Biochemist: The target is a GIY-YIG nuclease family protein from the Bacteroidota/Chlorobiota group: MDVQYYTYILKSTKDGKYYYGHSKDLTKRLKEHNAGKVRSTKGRRPFVILYSETFTSKSEAYKREIYFKSIEGYNYLRENRII

The starting binder is a nanobody: DVQLVESGGGLVQAGGSLRLSCAASGFTVRKYFMYWGRQAPGKGREWVSGIIPDDDETYYADSVKGRFTISRDNAKNTLYLQMNNLKPEDTALYYCARLGNTRRGGLYWGQGTQVTVSS

The two are predicted to dock like this:
């Protein structure tokens, strides 16, 4: 019974731009964003999940989120047609 | 091996209806985030509708809300898109997609099924 952490990519249906995060529960986190419980995304709702990756540690999920926010991560996401 | 096979497209007059199917193999549709997207000639991909794992909660792009309904049949391992009151601007190649397995990455999609709405 493994604890899982997710790095995820959301797309705003309002502005077409992306949001990157990590969480222990993707479904709950998506619902929080779309319910307006997250200040930074409240005005950009609703969101949909385009992509996620699972890790067994929070630090790995956080490092992956930081990677996705970098120029190298952007290139990876584009090359793999995720965004 | 993961496969997604879309069907149900065709030519339909404006105001008509179509039901698209996405037969999945190699995984259980209930356990993954899945969505329908579309791509019209000369345009980028547009996200259309999605459904979340284990839950019946559904999401829609504003352009299709009230006209399209996503659903799944877990016994048949199949995702559906019921499209009503079709408009010429709905003309596109429609595809279903599954979010990738997180450790291995990836986004899986099928080859798509063409929907053409004549005025």
């Amino acid at each position: 019974m493994d604890v899982q952490y997710y790095t995820y990519i959301l797309k705003s249906t309002k502005d077409g731009k992306y949001y990157y995060g990590h969480s222990k529960d993707l479904t709950k986190r998506l619902k929080e964003h779309n319910a307006g419980k997250v200040r930074s995304t409240k005005g950009r709702r609703p969101f949909v999940i385009l992509y996620s990756e699972t890790f067994t540690s929070k630090s790995e999920a956080y490092k992956r989120e930081i990677y996705f926010k970098s120029i190298e991560g952007y290139n990876y996401l584009r090359e793999n047609r995720i965004i | 091996d993961v496969q997604l096979v879309e069907s149900g497209g065709g030519l339909v007059q404006a105001g008509g209806s179509l039901r698209l199917s996405c037969a999945a193999s190699g995984f259980t549709v209930r356990k993954y985030f899945m969505y329908w997207g579309r791509q019209a000639p000369g345009k980028g991909r547009e996200w259309v509708s999605g459904i979340i794992p284990d839950d019946d909660e559904t999401y829609y792009a504003d352009s299709v809300k009230g006209r399209f309904t996503i659903s799944r049949d877990n016994a048949k391992n199949t995702l559906y898109l019921q499209m009503n009151n079709l408009k010429p601007e709905d003309t596109a190649l429609y595809y279903c997609a599954r979010l990738g397995n997180t450790r291995r990455g990836g986004l899986y999609w099928g080859q798509g099924t063409q929907v053409t709405v004549s005025s």

Where is the site?

Structural biologist: It spans the target's strand from Val48 to Thr54 and a helix bearing Leu26, Thr27, Leu30, Lys31 and Asn34, along with Thr13, Pro46, Arg64 and Tyr76. Numbering is sequential in each chain, not an antibody scheme. All structures and outcomes here are computed rather than measured, so real binding may differ.

Biochemist: What does glycine in place of Thr102, in the binder's CDR3 loop, do?

Structural biologist: The starting design has no reliable placement on the target, so Thr102 has no assignable partner. Predicted binding is essentially unchanged. The mutant's placement is also uncertain, and the starting design stays.

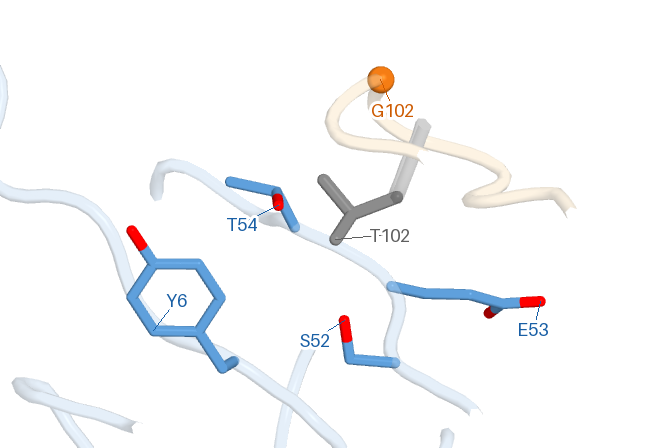
Glycine in place of Thr102 near target Tyr6, Ser52, Glu53 and Thr54, with the old residue gray, the new orange and the target blue. The close-ups each come from a single predicted structure, whose polar contacts are dashed; a bond that most other predictions lack is treated as absent in the text.

Biochemist: And that swap together with threonine in place of Glu57, in CDR2?

Structural biologist: Neither original residue has defined contacts. This mutant is predicted to bind much more tightly and becomes the best design so far. Gly102 forms a backbone hydrogen bond with target Thr54, and Thr57 grazes target Lys31. Since glycine alone makes no clear difference, Thr57 matters, perhaps jointly with it. The contacts don't explain why, as glutamate might have suited a nearby lysine.

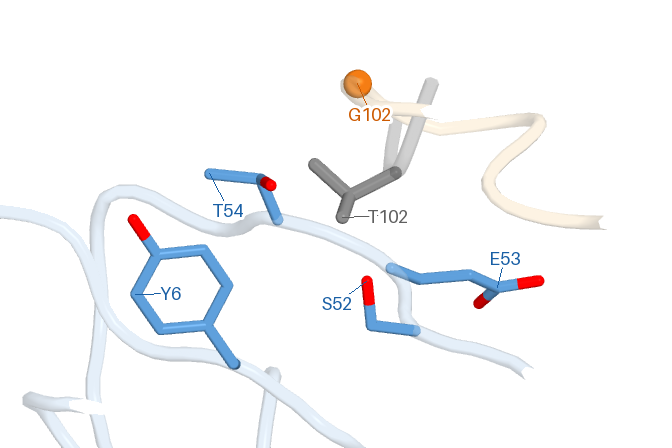
Glycine in place of Thr102, with target Tyr6, Ser52, Glu53 and Thr54.

Biochemist: From there, what about glutamate in place of Asp55 and threonine in place of Gly102?

Structural biologist: Asp55, in CDR2, makes a salt bridge with target Lys31, and Gly102 has its backbone bond. The predicted effect is negative. Glu55 keeps the bridge, but Thr102 only brushes target Thr54. Despite new contacts elsewhere, binder Tyr35 loses its hold on target Val48 and Ile49. Branched threonine may reshape the loop, though either swap could be responsible.

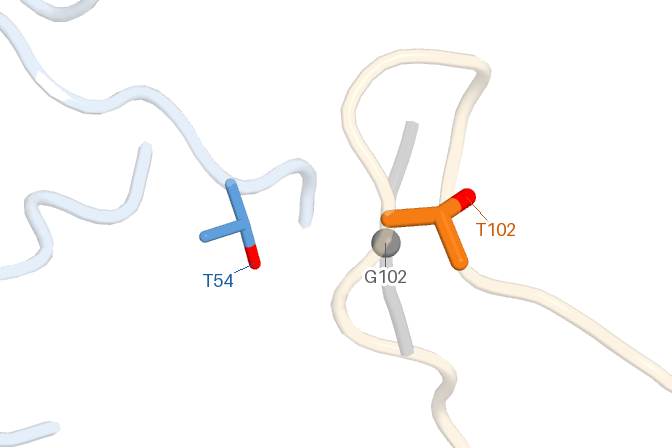
Threonine in place of Gly102, with target Thr54.

Biochemist: Arginine in place of Tyr35, with alanine in place of Arg103?

Structural biologist: Tyr35, in CDR1, rests against target Val48 and Ile49 and hydrogen-bonds to the latter's backbone. Arg103, in CDR3, just reaches target Glu53. This is a far poorer predicted binder, with no dependable docking. A charge probably suits that nonpolar patch badly, but the swaps aren't separated.

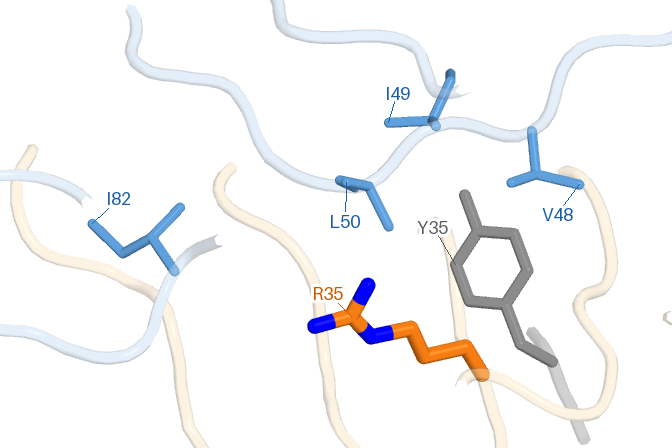
Arginine in place of Tyr35, with target Val48, Ile49, Leu50 and Ile82.

Biochemist: How about alanine in place of Gly102 and glycine in place of Arg103?

Structural biologist: Gly102 bonds to target Thr54, while Arg103 skims target Glu53. The pair is computed to be unfavorable. The backbone bond passes to Gly103, Ala102 makes only glancing contact, and binder Tyr35 again loses contacts with the strand. The loop may shift at the expense of packing elsewhere.

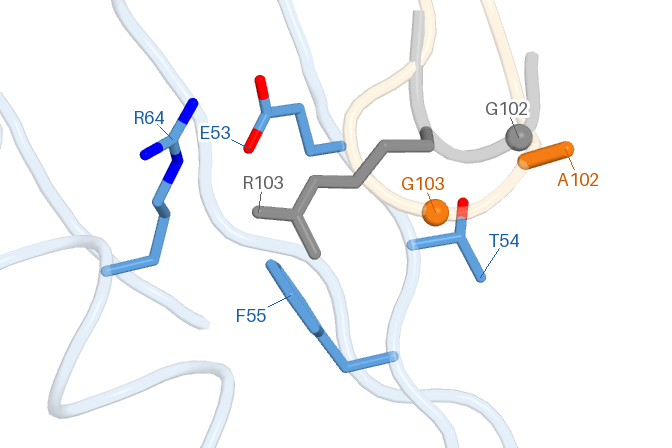
Alanine in place of Gly102 and glycine in place of Arg103, with target Glu53, Thr54, Phe55 and Arg64.

Biochemist: Asparagine in place of Gly102, plus serine in place of Gly105?

Structural biologist: These CDR3 glycines bond backbone to backbone with target Thr54 and Ser52, respectively. The mutant is predicted to bind more weakly. Both bonds disappear, although the backbone of binder Gly100 now bonds to target Ser52. The polar side chains may disturb how the loop lies along the strand.

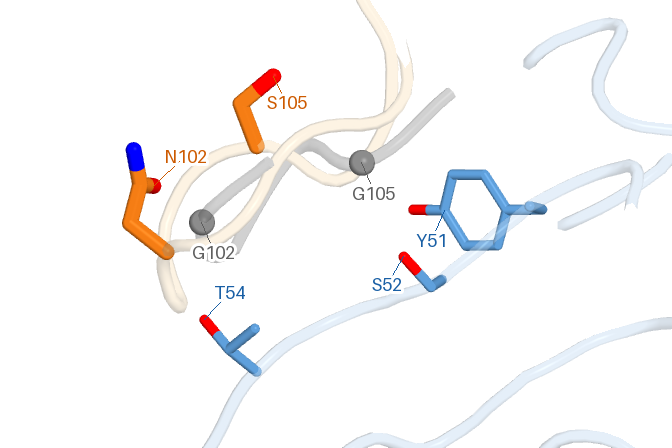
Asparagine in place of Gly102 and serine in place of Gly105, with target Tyr51, Ser52 and Thr54.

Biochemist: What of arginine in place of Tyr35 with serine in place of Asp55?

Structural biologist: Tyr35 lies on the target strand, and Asp55 pairs with target Lys31. The predicted effect is strongly negative, and no trustworthy arrangement emerges. Removing an aromatic contact and a salt bridge together plausibly loosens the hold on both strand and helix.

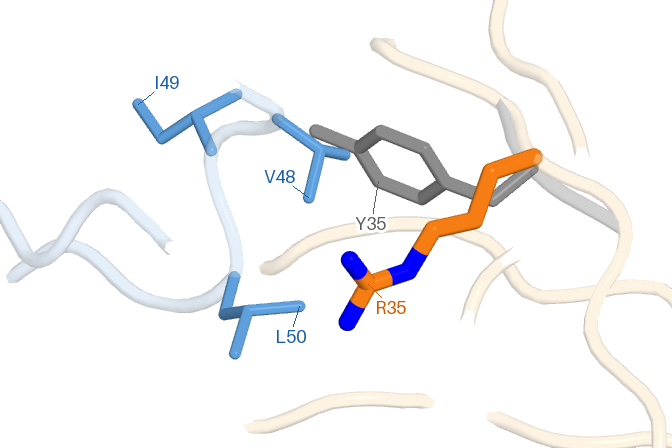
Arginine in place of Tyr35, overlaid on the earlier design's pose, with target Val48, Ile49 and Leu50.

Biochemist: And serine in place of Gly102 with isoleucine in place of Leu107?

Structural biologist: Gly102 bonds to target Thr54, and Leu107, also in CDR3, lightly touches target Leu50. This mutant is predicted to bind far more weakly and cannot be placed reliably. A preference for glycine's flexibility at 102 would fit, though isoleucine's different branching could contribute.

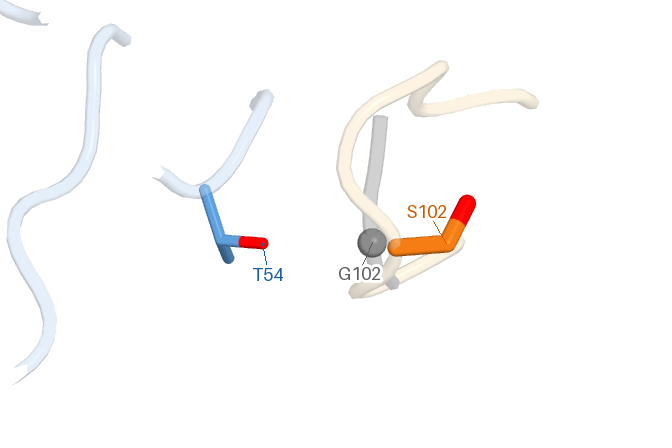
Serine in place of Gly102, with target Thr54.

Biochemist: What does serine in place of Tyr32 do?

Structural biologist: Tyr32, in CDR1, has no consistent target partner. The swap is computed to be favorable and joins the best design so far. Ser32 has no partner either, but binder Arg104 gains a hydrogen bond to target Tyr76, while Gly102 loses its bond to target Thr54. The benefit looks indirect, perhaps through the loops settling differently.

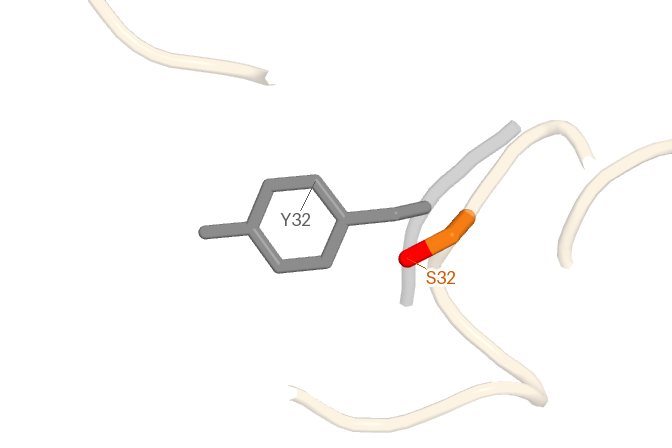
Serine in place of Tyr32, with no target residue close enough to show.

Biochemist: Glycine in place of Thr57 and isoleucine in place of Gly100?

Structural biologist: Thr57 grazes target Lys31, and Gly100, in CDR3, grazes target Ser52. The result is a poorer predicted binder. Gly57 has no lasting contact, and Ile100 adds none. Binder Asp55 loses its salt bridge, and binder Leu99 and Arg104 lose packing against target Tyr51 and Glu53, respectively. These lightly touching positions may help arrange their neighbors.

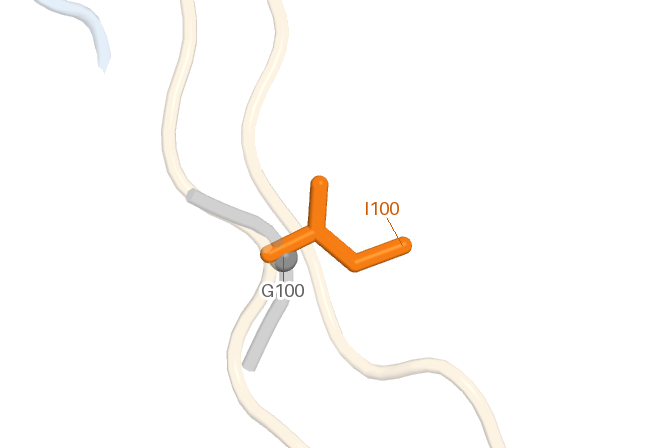
Isoleucine in place of Gly100, with no target residue near enough to draw.

Biochemist: How about lysine in place of Tyr35 and leucine in place of Ile52?

Structural biologist: Tyr35 meets target Val48 and the Ile49 backbone. Ile52, in CDR2, sits against target Thr27 and Lys31. The combination is computed to be highly unfavorable. Lys35 finds no stable partner, Leu52 lies against target Leu30 and Lys31, and CDR3 loses contacts too. Losing the aromatic ring is a likely cause, though it isn't isolated.

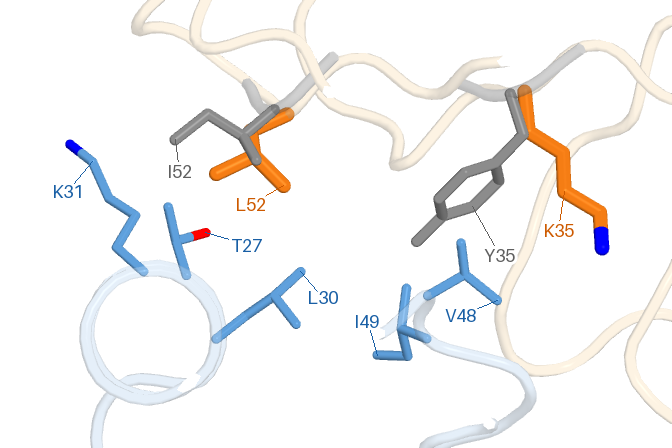
Lysine in place of Tyr35 and leucine in place of Ile52, with target Thr27, Leu30, Lys31, Val48 and Ile49.

Biochemist: And tyrosine in place of Gly105?

Structural biologist: Gly105 bonds to the backbone of target Ser52. The predicted effect is negative. Tyr105 preserves that bond, so the contacts offer no explanation. Such a large ring may be awkward for the loop to accommodate.

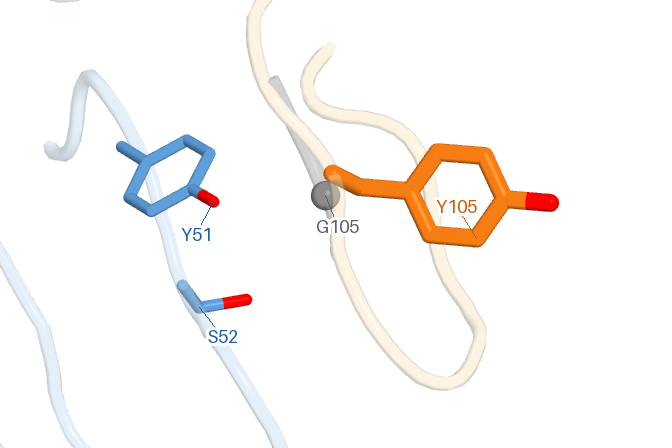
Tyrosine in place of Gly105, with target Tyr51 and Ser52.

Biochemist: Arginine in place of Tyr59, with phenylalanine in place of Leu107?

Structural biologist: Tyr59, in CDR2, leans on target Asn34 and Pro46, and Leu107 now sits against target Leu50. The mutant is predicted to bind much more weakly, and its position becomes uncertain. Arginine may replace a ring against proline poorly, or phenylalanine may crowd the strand.

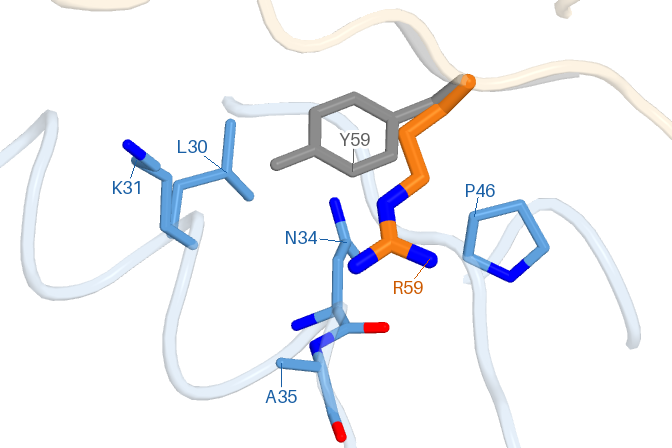
Arginine in place of Tyr59, overlaid on the earlier design's pose, with target Leu30, Lys31, Asn34 and Pro46.

Biochemist: What about asparagine in place of Phe33 and alanine in place of Thr57?

Structural biologist: Phe33, in CDR1, covers target Leu26, Thr27, Leu30 and Ile49, while Thr57 brushes target Lys31. This is a much poorer predicted binder, lacking a credible docking. Small, polar asparagine probably cannot cover that largely hydrophobic patch between helix and strand, though losing Thr57 may also count.

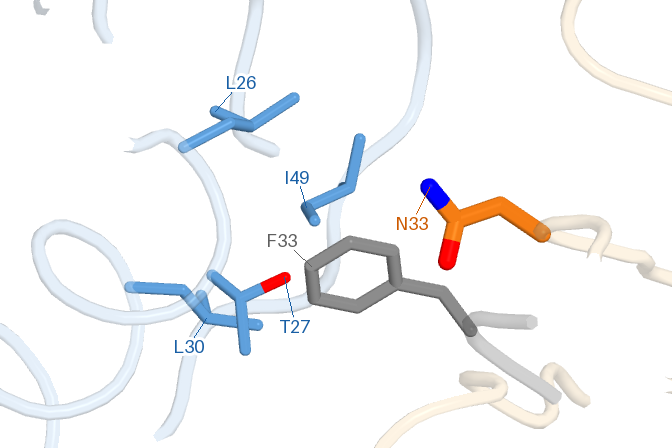
Asparagine in place of Phe33, with target Leu26, Thr27, Leu30 and Ile49.

Biochemist: Aspartate in place of Tyr59 and asparagine in place of Gly105?

Structural biologist: Tyr59 contacts target Asn34 and Pro46, and Gly105 bonds to target Ser52. The predicted effect is large and negative, leaving no reliable complex to inspect. Lost aromatic packing, a larger residue at 105, or both could account for it.

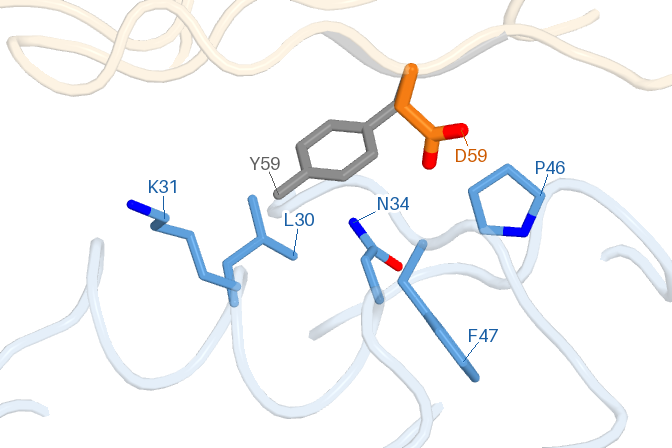
Aspartate in place of Tyr59, overlaid on the earlier design's pose, with target Lys31, Asn34, Pro46 and Phe47.

Biochemist: What does aspartate in place of Ile52 do?

Structural biologist: Ile52 presses against target Thr27 and Lys31. The swap is computed to be strongly unfavorable. Asp52 makes a salt bridge with that lysine, but the nanobody docks differently. A charge pair apparently cannot substitute for nonpolar packing here, perhaps because binder Asp55 already supplies one.

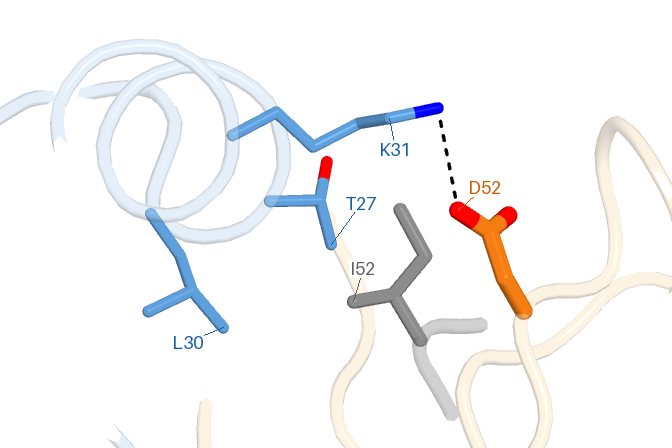
Aspartate in place of Ile52, with target Thr27, Leu30 and Lys31.

Biochemist: And aspartate in place of Leu99 with asparagine in place of Arg104?

Structural biologist: Both are in CDR3. Leu99 lies across target Ile49, Leu50 and Tyr51. Arg104 rests on target Tyr51 and Glu53, forms a salt bridge with the glutamate, and hydrogen-bonds to target Tyr51 and Tyr76. The mutant is predicted to bind far more weakly, with no convincing placement. Charge on a hydrophobic surface and a missing salt bridge could each be costly.

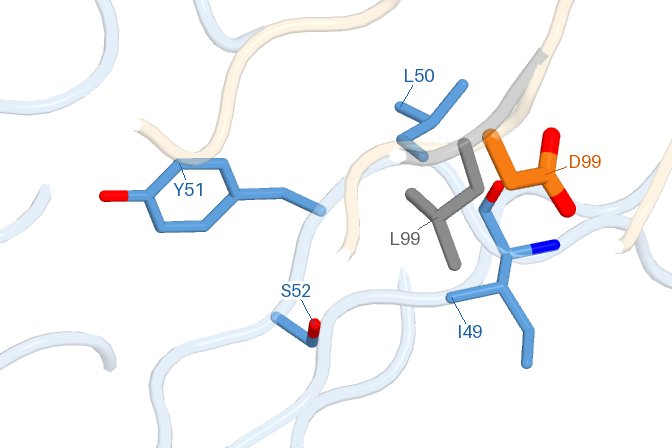
Aspartate in place of Leu99, overlaid on the earlier design's pose, with target Ile49, Leu50, Tyr51 and Ser52.

Biochemist: How about valine in place of Ile52 and alanine in place of Gly105?

Structural biologist: Ile52 touches target Thr27 and Lys31, and Gly105 bonds to target Ser52. This mutant is a better predicted binder, and both swaps are kept. Val52 still meets target Thr27, Ala105 retains the backbone bond, and binder Arg104 loses its bond to target Tyr76. The contacts don't explain the gain. Valine may fit more comfortably, or alanine may steady the loop with little added bulk.

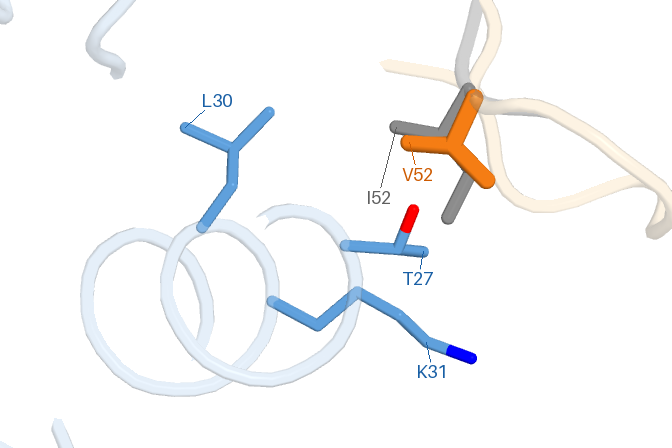
Valine in place of Ile52, with target Thr27, Leu30 and Lys31.

Biochemist: Which design is best overall?

Structural biologist: That one, which differs from the start by Ser32, Val52, Thr57, Gly102 and Ala105: DVQLVESGGGLVQAGGSLRLSCAASGFTVRKSFMYWGRQAPGKGREWVSGIVPDDDTTYYADSVKGRFTISRDNAKNTLYLQMNNLKPEDTALYYCARLGNGRRAGLYWGQGTQVTVSS

It is predicted to bind much more tightly than the starting design, with a confidently modelled interface.

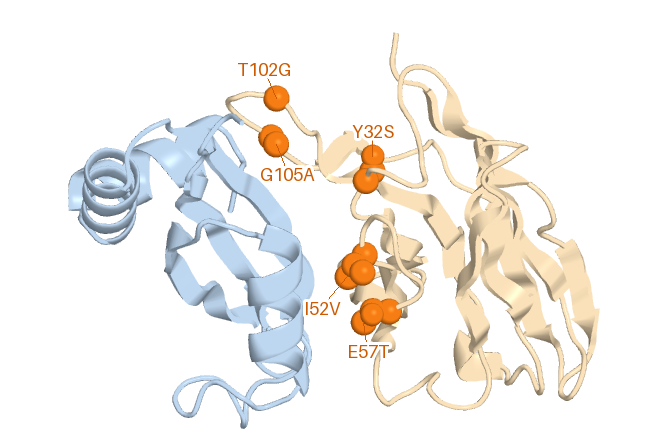
The whole final complex, with the target pale blue, the binder pale orange and side chains that differ from the start as orange spheres.

Biochemist: So what does this target want from a binder?

Structural biologist: The predictions favor aromatic and aliphatic cover across its helix and strand. Binder Phe33 spans the two, Tyr35 meets target Val48 and the Ile49 backbone, and Tyr59 lies on target Asn34. Framework Trp47 covers target Thr13, Pro46 and Val48. Binder Leu99 and Leu107 share target Leu50, and Val52 rests on target Thr27.

Around that core, they favor complementary charges: binder Asp55 with target Lys31, which also has binder Thr57 against it, and binder Arg104 with target Glu53, despite the like charge of target Arg64 nearby. CDR3 pairs its backbone with the strand, through Arg103 to target Thr54 and Ala105 to target Ser52. Serine at binder position 32, glycine at 102 and alanine or glycine at 105 suit this arrangement.

The predictions argue against aspartate at binder position 52 and tyrosine's bulk at 105. They also discourage charged or polar replacements at 33, 35, 59 and 99, although that evidence comes entirely from paired swaps.